# Side chains at the interface of a uL10 minibinder

The target is large ribosomal subunit protein uL10 from the Bacteroidota/Chlorobiota group.

Target sequence: MITKQKKVEQVQKLVEKFKKVNSYYFVDFTGMNVESTLQFRRELKKNQMELKVAKNTLLERALAEAGNLPGLKDGFRGPTAVIFGYGDPIAPAKVLKERIEKFQQPVFKGAVVEGVVYGADQLTTLASLPSKSDIIASILGSLNAPISGVVGAINAVIRDLAYVIEEVAKKNSK

Starting binder sequence: SGLSEEERAKEKKRRDGMKIIKEARKAKKKVEEMKVSEKLMRSIRRTLRKVERSIMGDSFMDDVVHFIFLLMEAVAELKARL

Computed backbone of the complex, before any changes:
């Protein structure tokens, strides 16, 4: 039996998926029984998400071949599944947070969202980022016309940037 | 006439879109100065180009909302440096 050919096919499928998405999530599914895993896959599919189990060496190769995409901050250790999100880049974080709160499974290992790497301890931070719907709601909640709401949202981010710059400067200035 | 009203509405849409693009360009420049991760910066640049190209199109607001999301991710990255 030739496992090299099967591995090449698996890596190519992963490369295609990594090139399609702007966010991907890594979980450890140890301890999930077959029924729980199937329910989780169905839940993910309903949310335009896909779970793929692959050996860590194949994940590493696929990330490298897909354009040197980042993986887990501390490397791949133990059983890993990747969740590909084809819709809103934050939706998988919210789905994972809710499931982990209810079932304590799977274990979140990290994520890459629009090129930013998040570690295992950052799921709550990641899930707190606004979705596309949240941003739209904020714009529409403005007292002004929709155009003013959009300009206001951008200016609010500029003010947040200025605040962070000052806080970094204060921390470095002693 | 109705055509005149439509032409006025179209010109207003263009002016409003240009106001948004002006502010988006300022925000992009600010983020560039802060040296966020290269992949995030590439996404911000690409999305701003999409916003600029779609100023009169149906995807303009979707592209703007996506751009705003990327700016918020940049803020989160910078806060992690604290």
């Amino acid at each position: 039996m030739i496992t090299k050919q099967k591995k090449v096919e698996q890596v190519q499928k992963l490369v295609e998926k990594f090139k399609k998405v702007n966010s991907y999530y890594f979980v450890d599914f140890t301890g999930m029984n077959v029924e729980s895993t199937l329910q989780f896959r169905r839940e993910l599919k309903k949310n335009q998400m896909e779970l793929k189990v692959a050996k860590n060496t194949l994940l590493e190769r696929a990330l490298a071949e897909a354009g040197n995409l980042p993986g887990l901050k501390d490397g791949f250790r133990g059983p890993t599944a990747v969740i590909f999100g084809y819709g809103d880049p934050i939706a998988p974080a919210k789905v994972l947070k809710e499931r982990i709160e209810k079932f304590q499974q799977p274990v979140f290992k990290g994520a890459v969202v629009e090129g930013v790497v998040y570690g295992a301890d950052q799921l709550t931070t990641l899930a707190s980022l606004p979705s596309k719907s949240d941003i739209i709601a904020s714009i529409l909640g403005s007292l002004n016309a929709p155009i003013s709401g959009v300009v206001g949202a951008i200016n609010a981010v500029i003010r947040d940037l200025a605040y962070v710059i000052e806080e970094v400067a204060k921390k470095n200035s002693k | 006439s109705g055509l005149s009203e439509e032409e006025r509405a179209k010109e207003k849409k263009r002016r409003d879109g240009m106001k948004i693009i002006k502010e988006a360009r300022k925000a992009k420049k600010k983020v560039e100065e802060m040296k966020v991760s290269e992949k995030l910066m590439r996404s911000i640049r690409r999305t701003l180009r999409k916003v600029e190209r779609s100023i009169m199109g149906d995807s303009f607001m979707d592209d703007v909302v996506h751009f705003i999301f990327l700016l918020m991710e940049a803020v989160a990255e910078l806060k992690a440096r604290l």

Every structure and outcome here comes from computational prediction, with nothing measured in an assay.

## The binder's third helix

What happens if we swap the binder's Glu73 to Ile, given that the glutamate lies against the target's Val113 and Val116 and hydrogen bonds to its Tyr118? Computed binding stays about level, so the starting design remains our baseline, the design to beat. Isoleucine keeps only the Val116 contact. Perhaps the hydrogen bond is worth little, or a nonpolar side chain makes up for its loss.

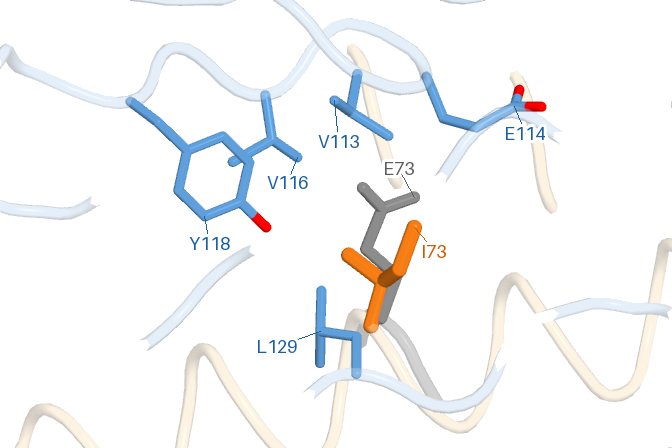
Binder Glu73 to Ile beside target Val113, Val116 and Tyr118, with the old side chain gray, the new one orange and target residues blue. In every panel, a dashed line is a polar contact in that particular model; the text follows the consensus of the predictions, so the two can differ.

Suppose we swap Glu73 to His together with Ile68 to Arg, replacing a binder residue that touches the target's Ile135 and Ile154? The predicted effect is negative, and the baseline stands. The variant cannot be placed reliably on the target. Putting a charge between nonpolar side chains is a plausible cause, but the two swaps cannot be judged separately.

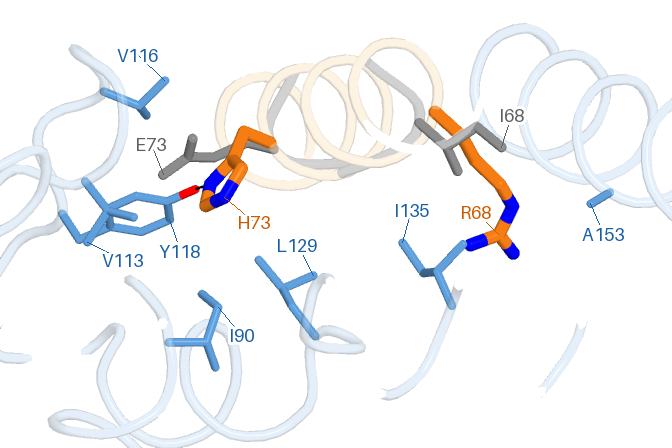
Binder Ile68 to Arg and Glu73 to His, with target residues including Val113, Tyr118 and Ile135.

The binder's Asp62 has no lasting contact with the target, so what comes of Asp62 to Trp? Computed binding goes down, and the aspartate stays. No dependable bound arrangement emerges, which leaves no new contacts to explain the loss.

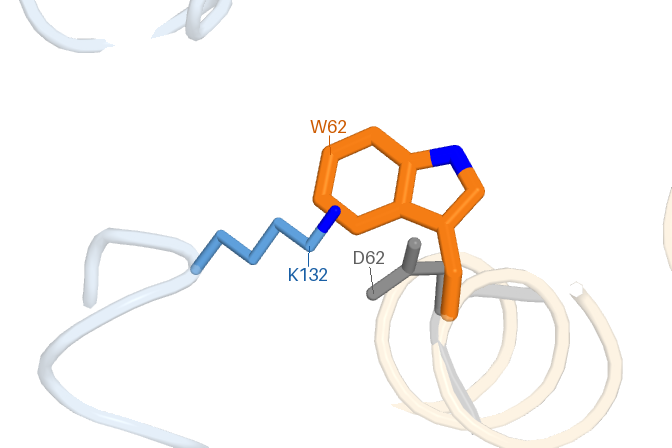
Binder Asp62 to Trp near target Lys132, with the variant superimposed on the baseline's pose.

## The first two helices and the tail

In the binder's first helix, Lys19 only grazes the target's Val151. How does Lys19 to Trp fare? The predicted effect is neutral, and we keep the lysine. Tryptophan reaches the target's Ile147, Ser148 and Val151, while the binder's Met61 loses touch with target Val150. The gain and the loss may cancel.

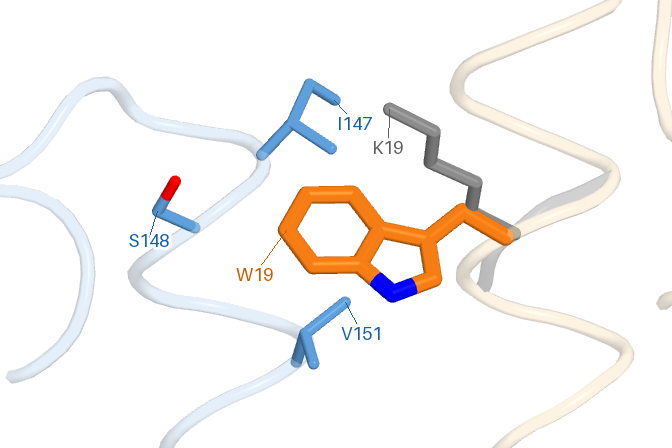
Binder Lys19 to Trp alongside target Ile147, Ser148 and Val151.

What about Lys39 to Ala, shortening a side chain in the binder's second helix that rests on the target's Leu69 and Gly115? This swap is computed to be favorable and enters the baseline. Alanine retains only the Gly115 contact. Holding a long, charged side chain here may cost more than its contact with Leu69 returns.

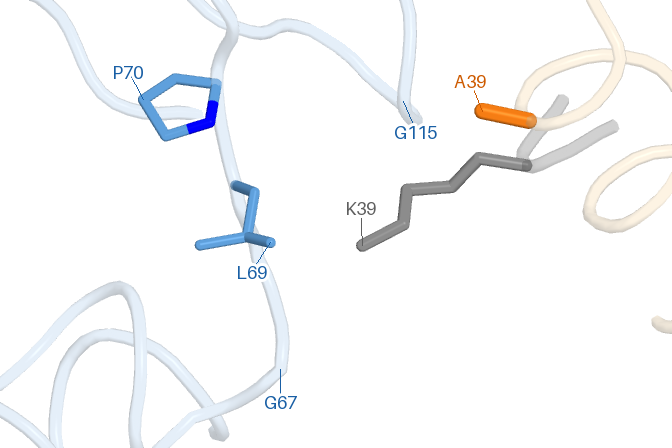
Binder Lys39 to Ala with target Gly67, Leu69, Pro70 and Gly115.

The binder ends in Leu82, which meets the target's Glu167 and Val168 and makes a backbone hydrogen bond to its Lys171. What would you expect from Leu82 to Trp? Computed binding drops, so leucine remains. The Val168 contact and the hydrogen bond survive, but the Glu167 contact goes, suggesting that the broad ring fits this spot less well.

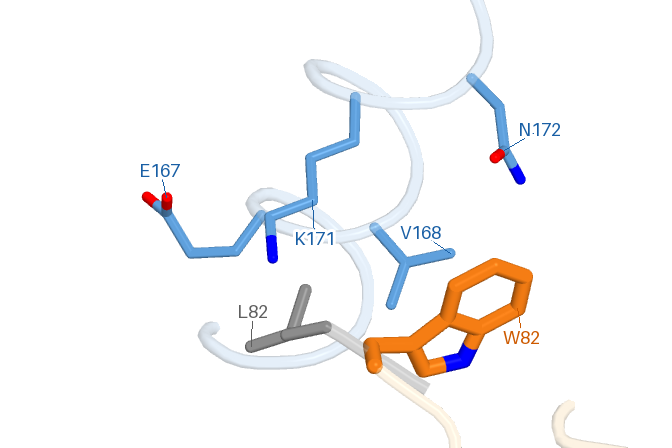
Binder Leu82 to Trp next to target Glu167, Val168 and Lys171.

Back in the first helix, what follows from Met34 to Ala, where the binder's methionine leans on the target's Ile165? The predicted effect is positive, and Ala34 joins Ala39 in the baseline. Alanine still touches Ile165, and the binder's Lys30 now reaches target Ala162. A smaller side chain probably lets the two helices settle together more easily.

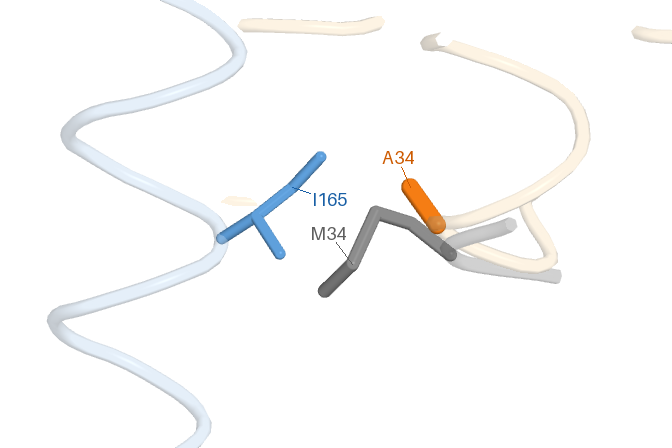
Binder Met34 to Ala opposite target Ile165.

## Around the target's Val116

In this baseline, the binder's Glu73 touches the target's Val113, Val116 and Tyr118, still hydrogen bonding to the tyrosine. Which way does Glu73 to Trp go? It is computed to be unfavorable and is set aside. The ring contacts target Ile90, Val113, Tyr118, Leu126 and Leu129, but leaves Val116. Meanwhile binder Ala39 loses target Gly115, and binder Phe69 loses target Val113. The tryptophan seems to make room for itself at its neighbors' expense.

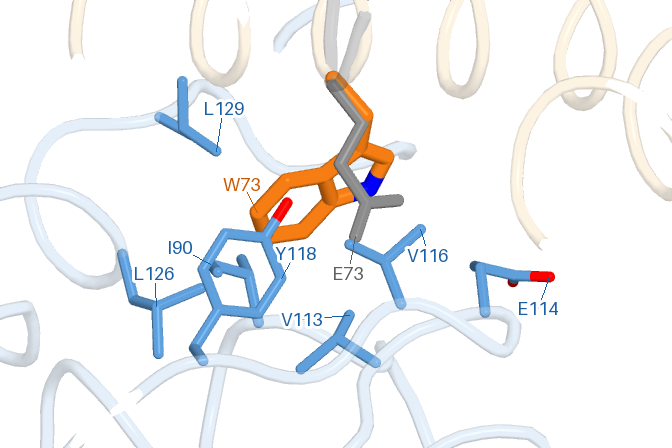
Binder Glu73 to Trp among target Ile90, Val113, Tyr118, Leu126 and Leu129.

And Ser37 to Tyr, in a binder loop where the serine just brushes the target's Gly115 and Val116? Computed binding falls steeply, and we keep the serine. The variant's position on the target is uncertain, so we can only infer that the loop has too little room for an aromatic ring, or needs serine to hold its shape.

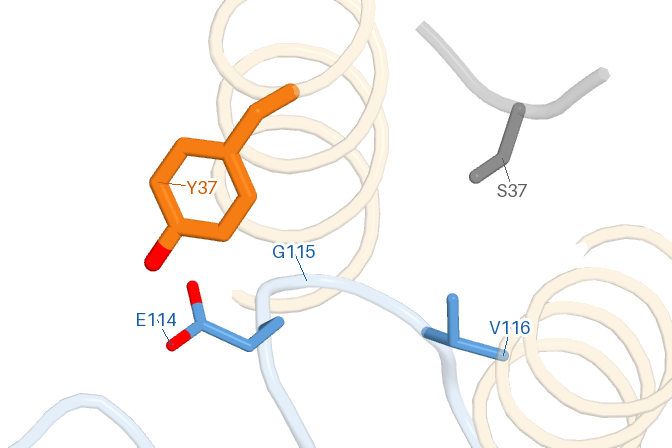
Binder Ser37 to Tyr, overlaid on the baseline's pose, near target Glu114, Gly115 and Val116.

What if Glu73 to Asn, at the binder position facing the target's Val113, Val116 and Tyr118, comes with Glu77 to Trp, where the glutamate only skims Val116? The pair has a negative predicted effect, and neither swap is kept. Asn73 preserves the hydrogen bond to Tyr118 but gives up the packing, and Trp77 still hardly reaches Val116. Binder Phe69 gains target Ile135, while binder Ala39 loses target Gly115. The hydrogen bond may be a poor substitute for packing, though Trp77 could share the blame.

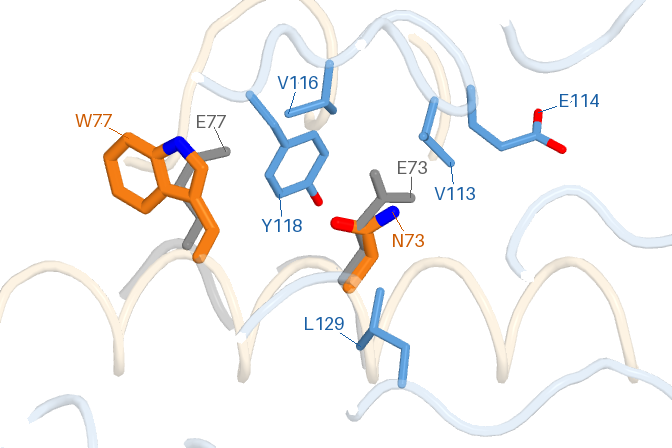
Binder Glu73 to Asn and Glu77 to Trp, with target Val113, Val116 and Tyr118.

How about replacing that same binder glutamate, with its contacts to target Val113, Val116 and Tyr118, through the single swap Glu73 to Met? Computed binding goes up, and Met73 is carried forward. Methionine lies against all of those residues and the target's Glu114, whose backbone gains a hydrogen bond from binder Ser43. A flexible, nonpolar chain apparently covers this patch more fully than the shorter, branched isoleucine, without the disruption that comes with tryptophan.

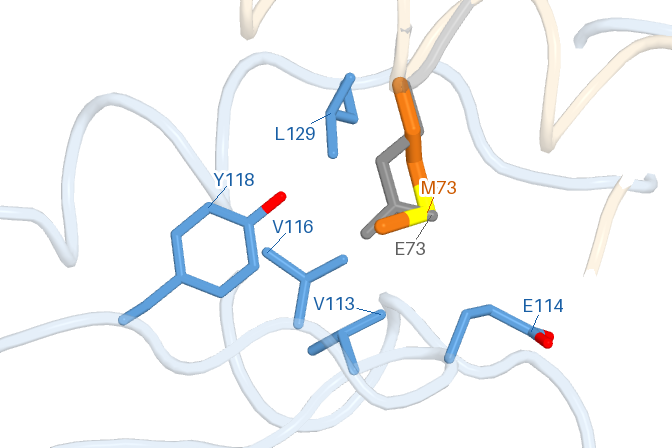
Binder Glu73 to Met beside target Val113, Glu114, Val116 and Tyr118.

## Along the target's helices

The binder's Ala24 makes only glancing contact with the target's Ile154. What does Ala24 to Met do? The swap is computed to be unfavorable, leaving the baseline as it is. Methionine engages Ile154 no better than alanine does, and the contacts do not explain the decline.

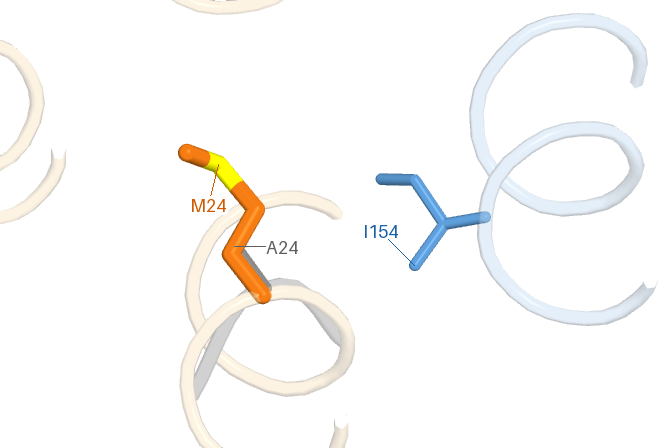
Binder Ala24 to Met near target Ile154.

One helical turn away, the binder's Ile20 sits against the target's Ile147 and Val150. Where does Ile20 to Phe take us? Computed binding goes down, so isoleucine stays. The ring touches target Val150 and Ile154, and the binder's Phe60, Val64 and Phe67 pick up target Ile147, Val150 and Ile154, respectively. However, binder Glu23 loses target Val151, and binder Lys30 loses target Ala162 and Ile165. The larger side chain may shift the target helix toward the binder's third helix and away from its first.

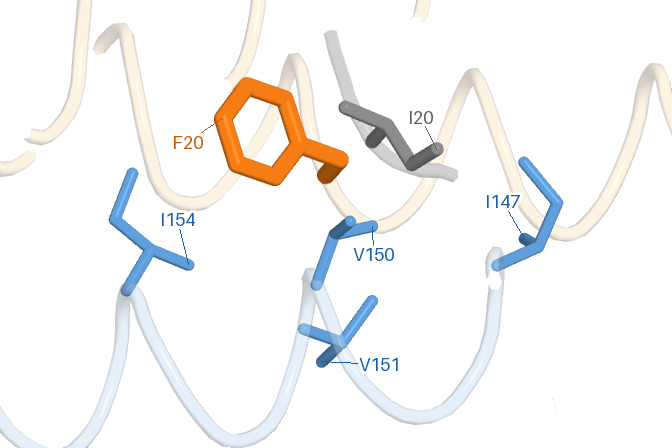
Binder Ile20 to Phe with target Ile147, Val150, Val151 and Ile154.

The binder's Ala27 touches target Ile158, while its His66 contacts target Lys132 and Glu114, hydrogen bonding to the latter. What do Ala27 to Lys and His66 to Tyr do together? Their predicted effect is negative, and both are dropped. Lys27 adds target Ile154 and Asn155, with a hydrogen bond to the asparagine. Tyr66 adds target Pro89 and a hydrogen bond to target Asn22. Glu114 also gains a further hydrogen bond from binder Ser43 and a salt bridge with binder Arg46. Yet binder Glu23 loses target Ile154, and binder Lys30 loses target Leu161 and Ala162. Polar groups must shed water to pair up, so the new bonds may not repay the lost packing, though neither swap can be singled out.

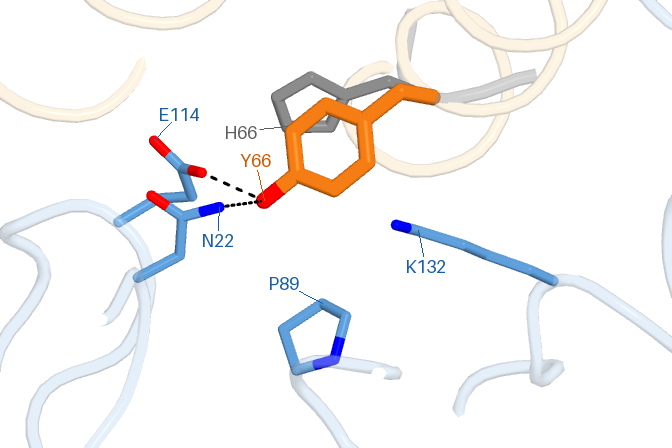
Binder His66 to Tyr among target Asn22, Pro89, Glu114 and Lys132.

What should we expect from Ala34 to Gly with Ala76 to Leu, when the binder's Ala34 rests on target Ile165 and its Ala76 scarcely meets target Leu129? Computed binding goes up, and both swaps enter the baseline. Leu76 nestles against target Thr125 and Leu129. Gly34 has little contact with Ile165, which the binder's Leu78 now reaches. Leucine may fill a gap while glycine makes room, but their separate contributions are unknown.

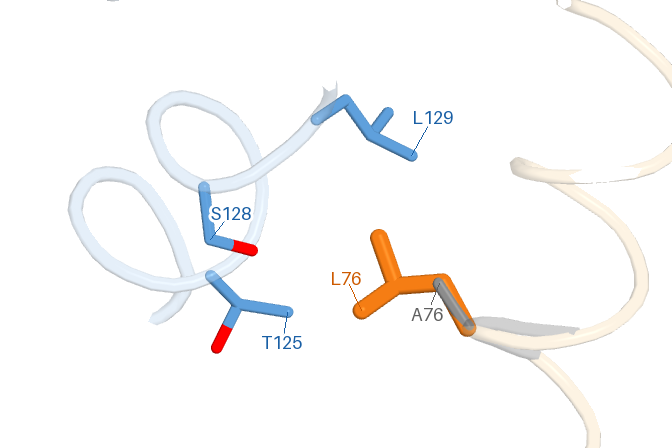
Binder Ala76 to Leu beside target Thr125, Ser128 and Leu129.

## The whole interface

The best design overall carries Met34 to Gly, Lys39 to Ala, Glu73 to Met and Ala76 to Leu. Its computed binding is far better than the starting design's, and its interface is predicted with confidence.

Final binder sequence: SGLSEEERAKEKKRRDGMKIIKEARKAKKKVEEGKVSEALMRSIRRTLRKVERSIMGDSFMDDVVHFIFLLMMAVLELKARL

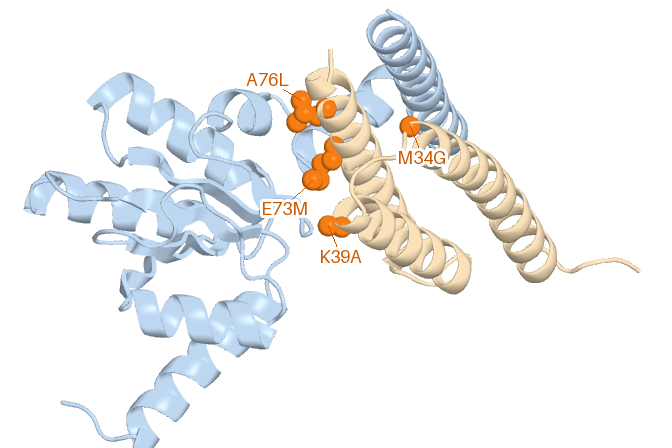
The final complex, with the target pale blue, the binder pale orange and side chains that differ from the start as orange spheres.

So what does this target want? The predictions favor a largely nonpolar surface along its helix from Ile147 to Val168, supplied by the binder's Ile20, Ala27, Val31, Ile68, Leu71, Val75, Leu78 and Leu82, with Glu23 and Lys30 alongside. The binder's Val65, Phe69 and Met72 cover the region around target Ile90, Leu129 and Ile135, though no variant tests them.

Against the target's Val113, Val116 and Tyr118, the predictions prefer flexible, nonpolar methionine at binder position 73, even without a hydrogen bond. They also favor small residues at binder positions 34, 37 and 39, and leucine at 76, at least in company with Gly34.

They argue against extra bulk at binder positions 20, 24, 62, 82 and especially 37, against tryptophan at 73 and, less certainly, against charges at 27 and 68. New contacts alone do not ensure better computed binding, and the predictions tend to favor side chains that fit while leaving their neighbors' packing intact.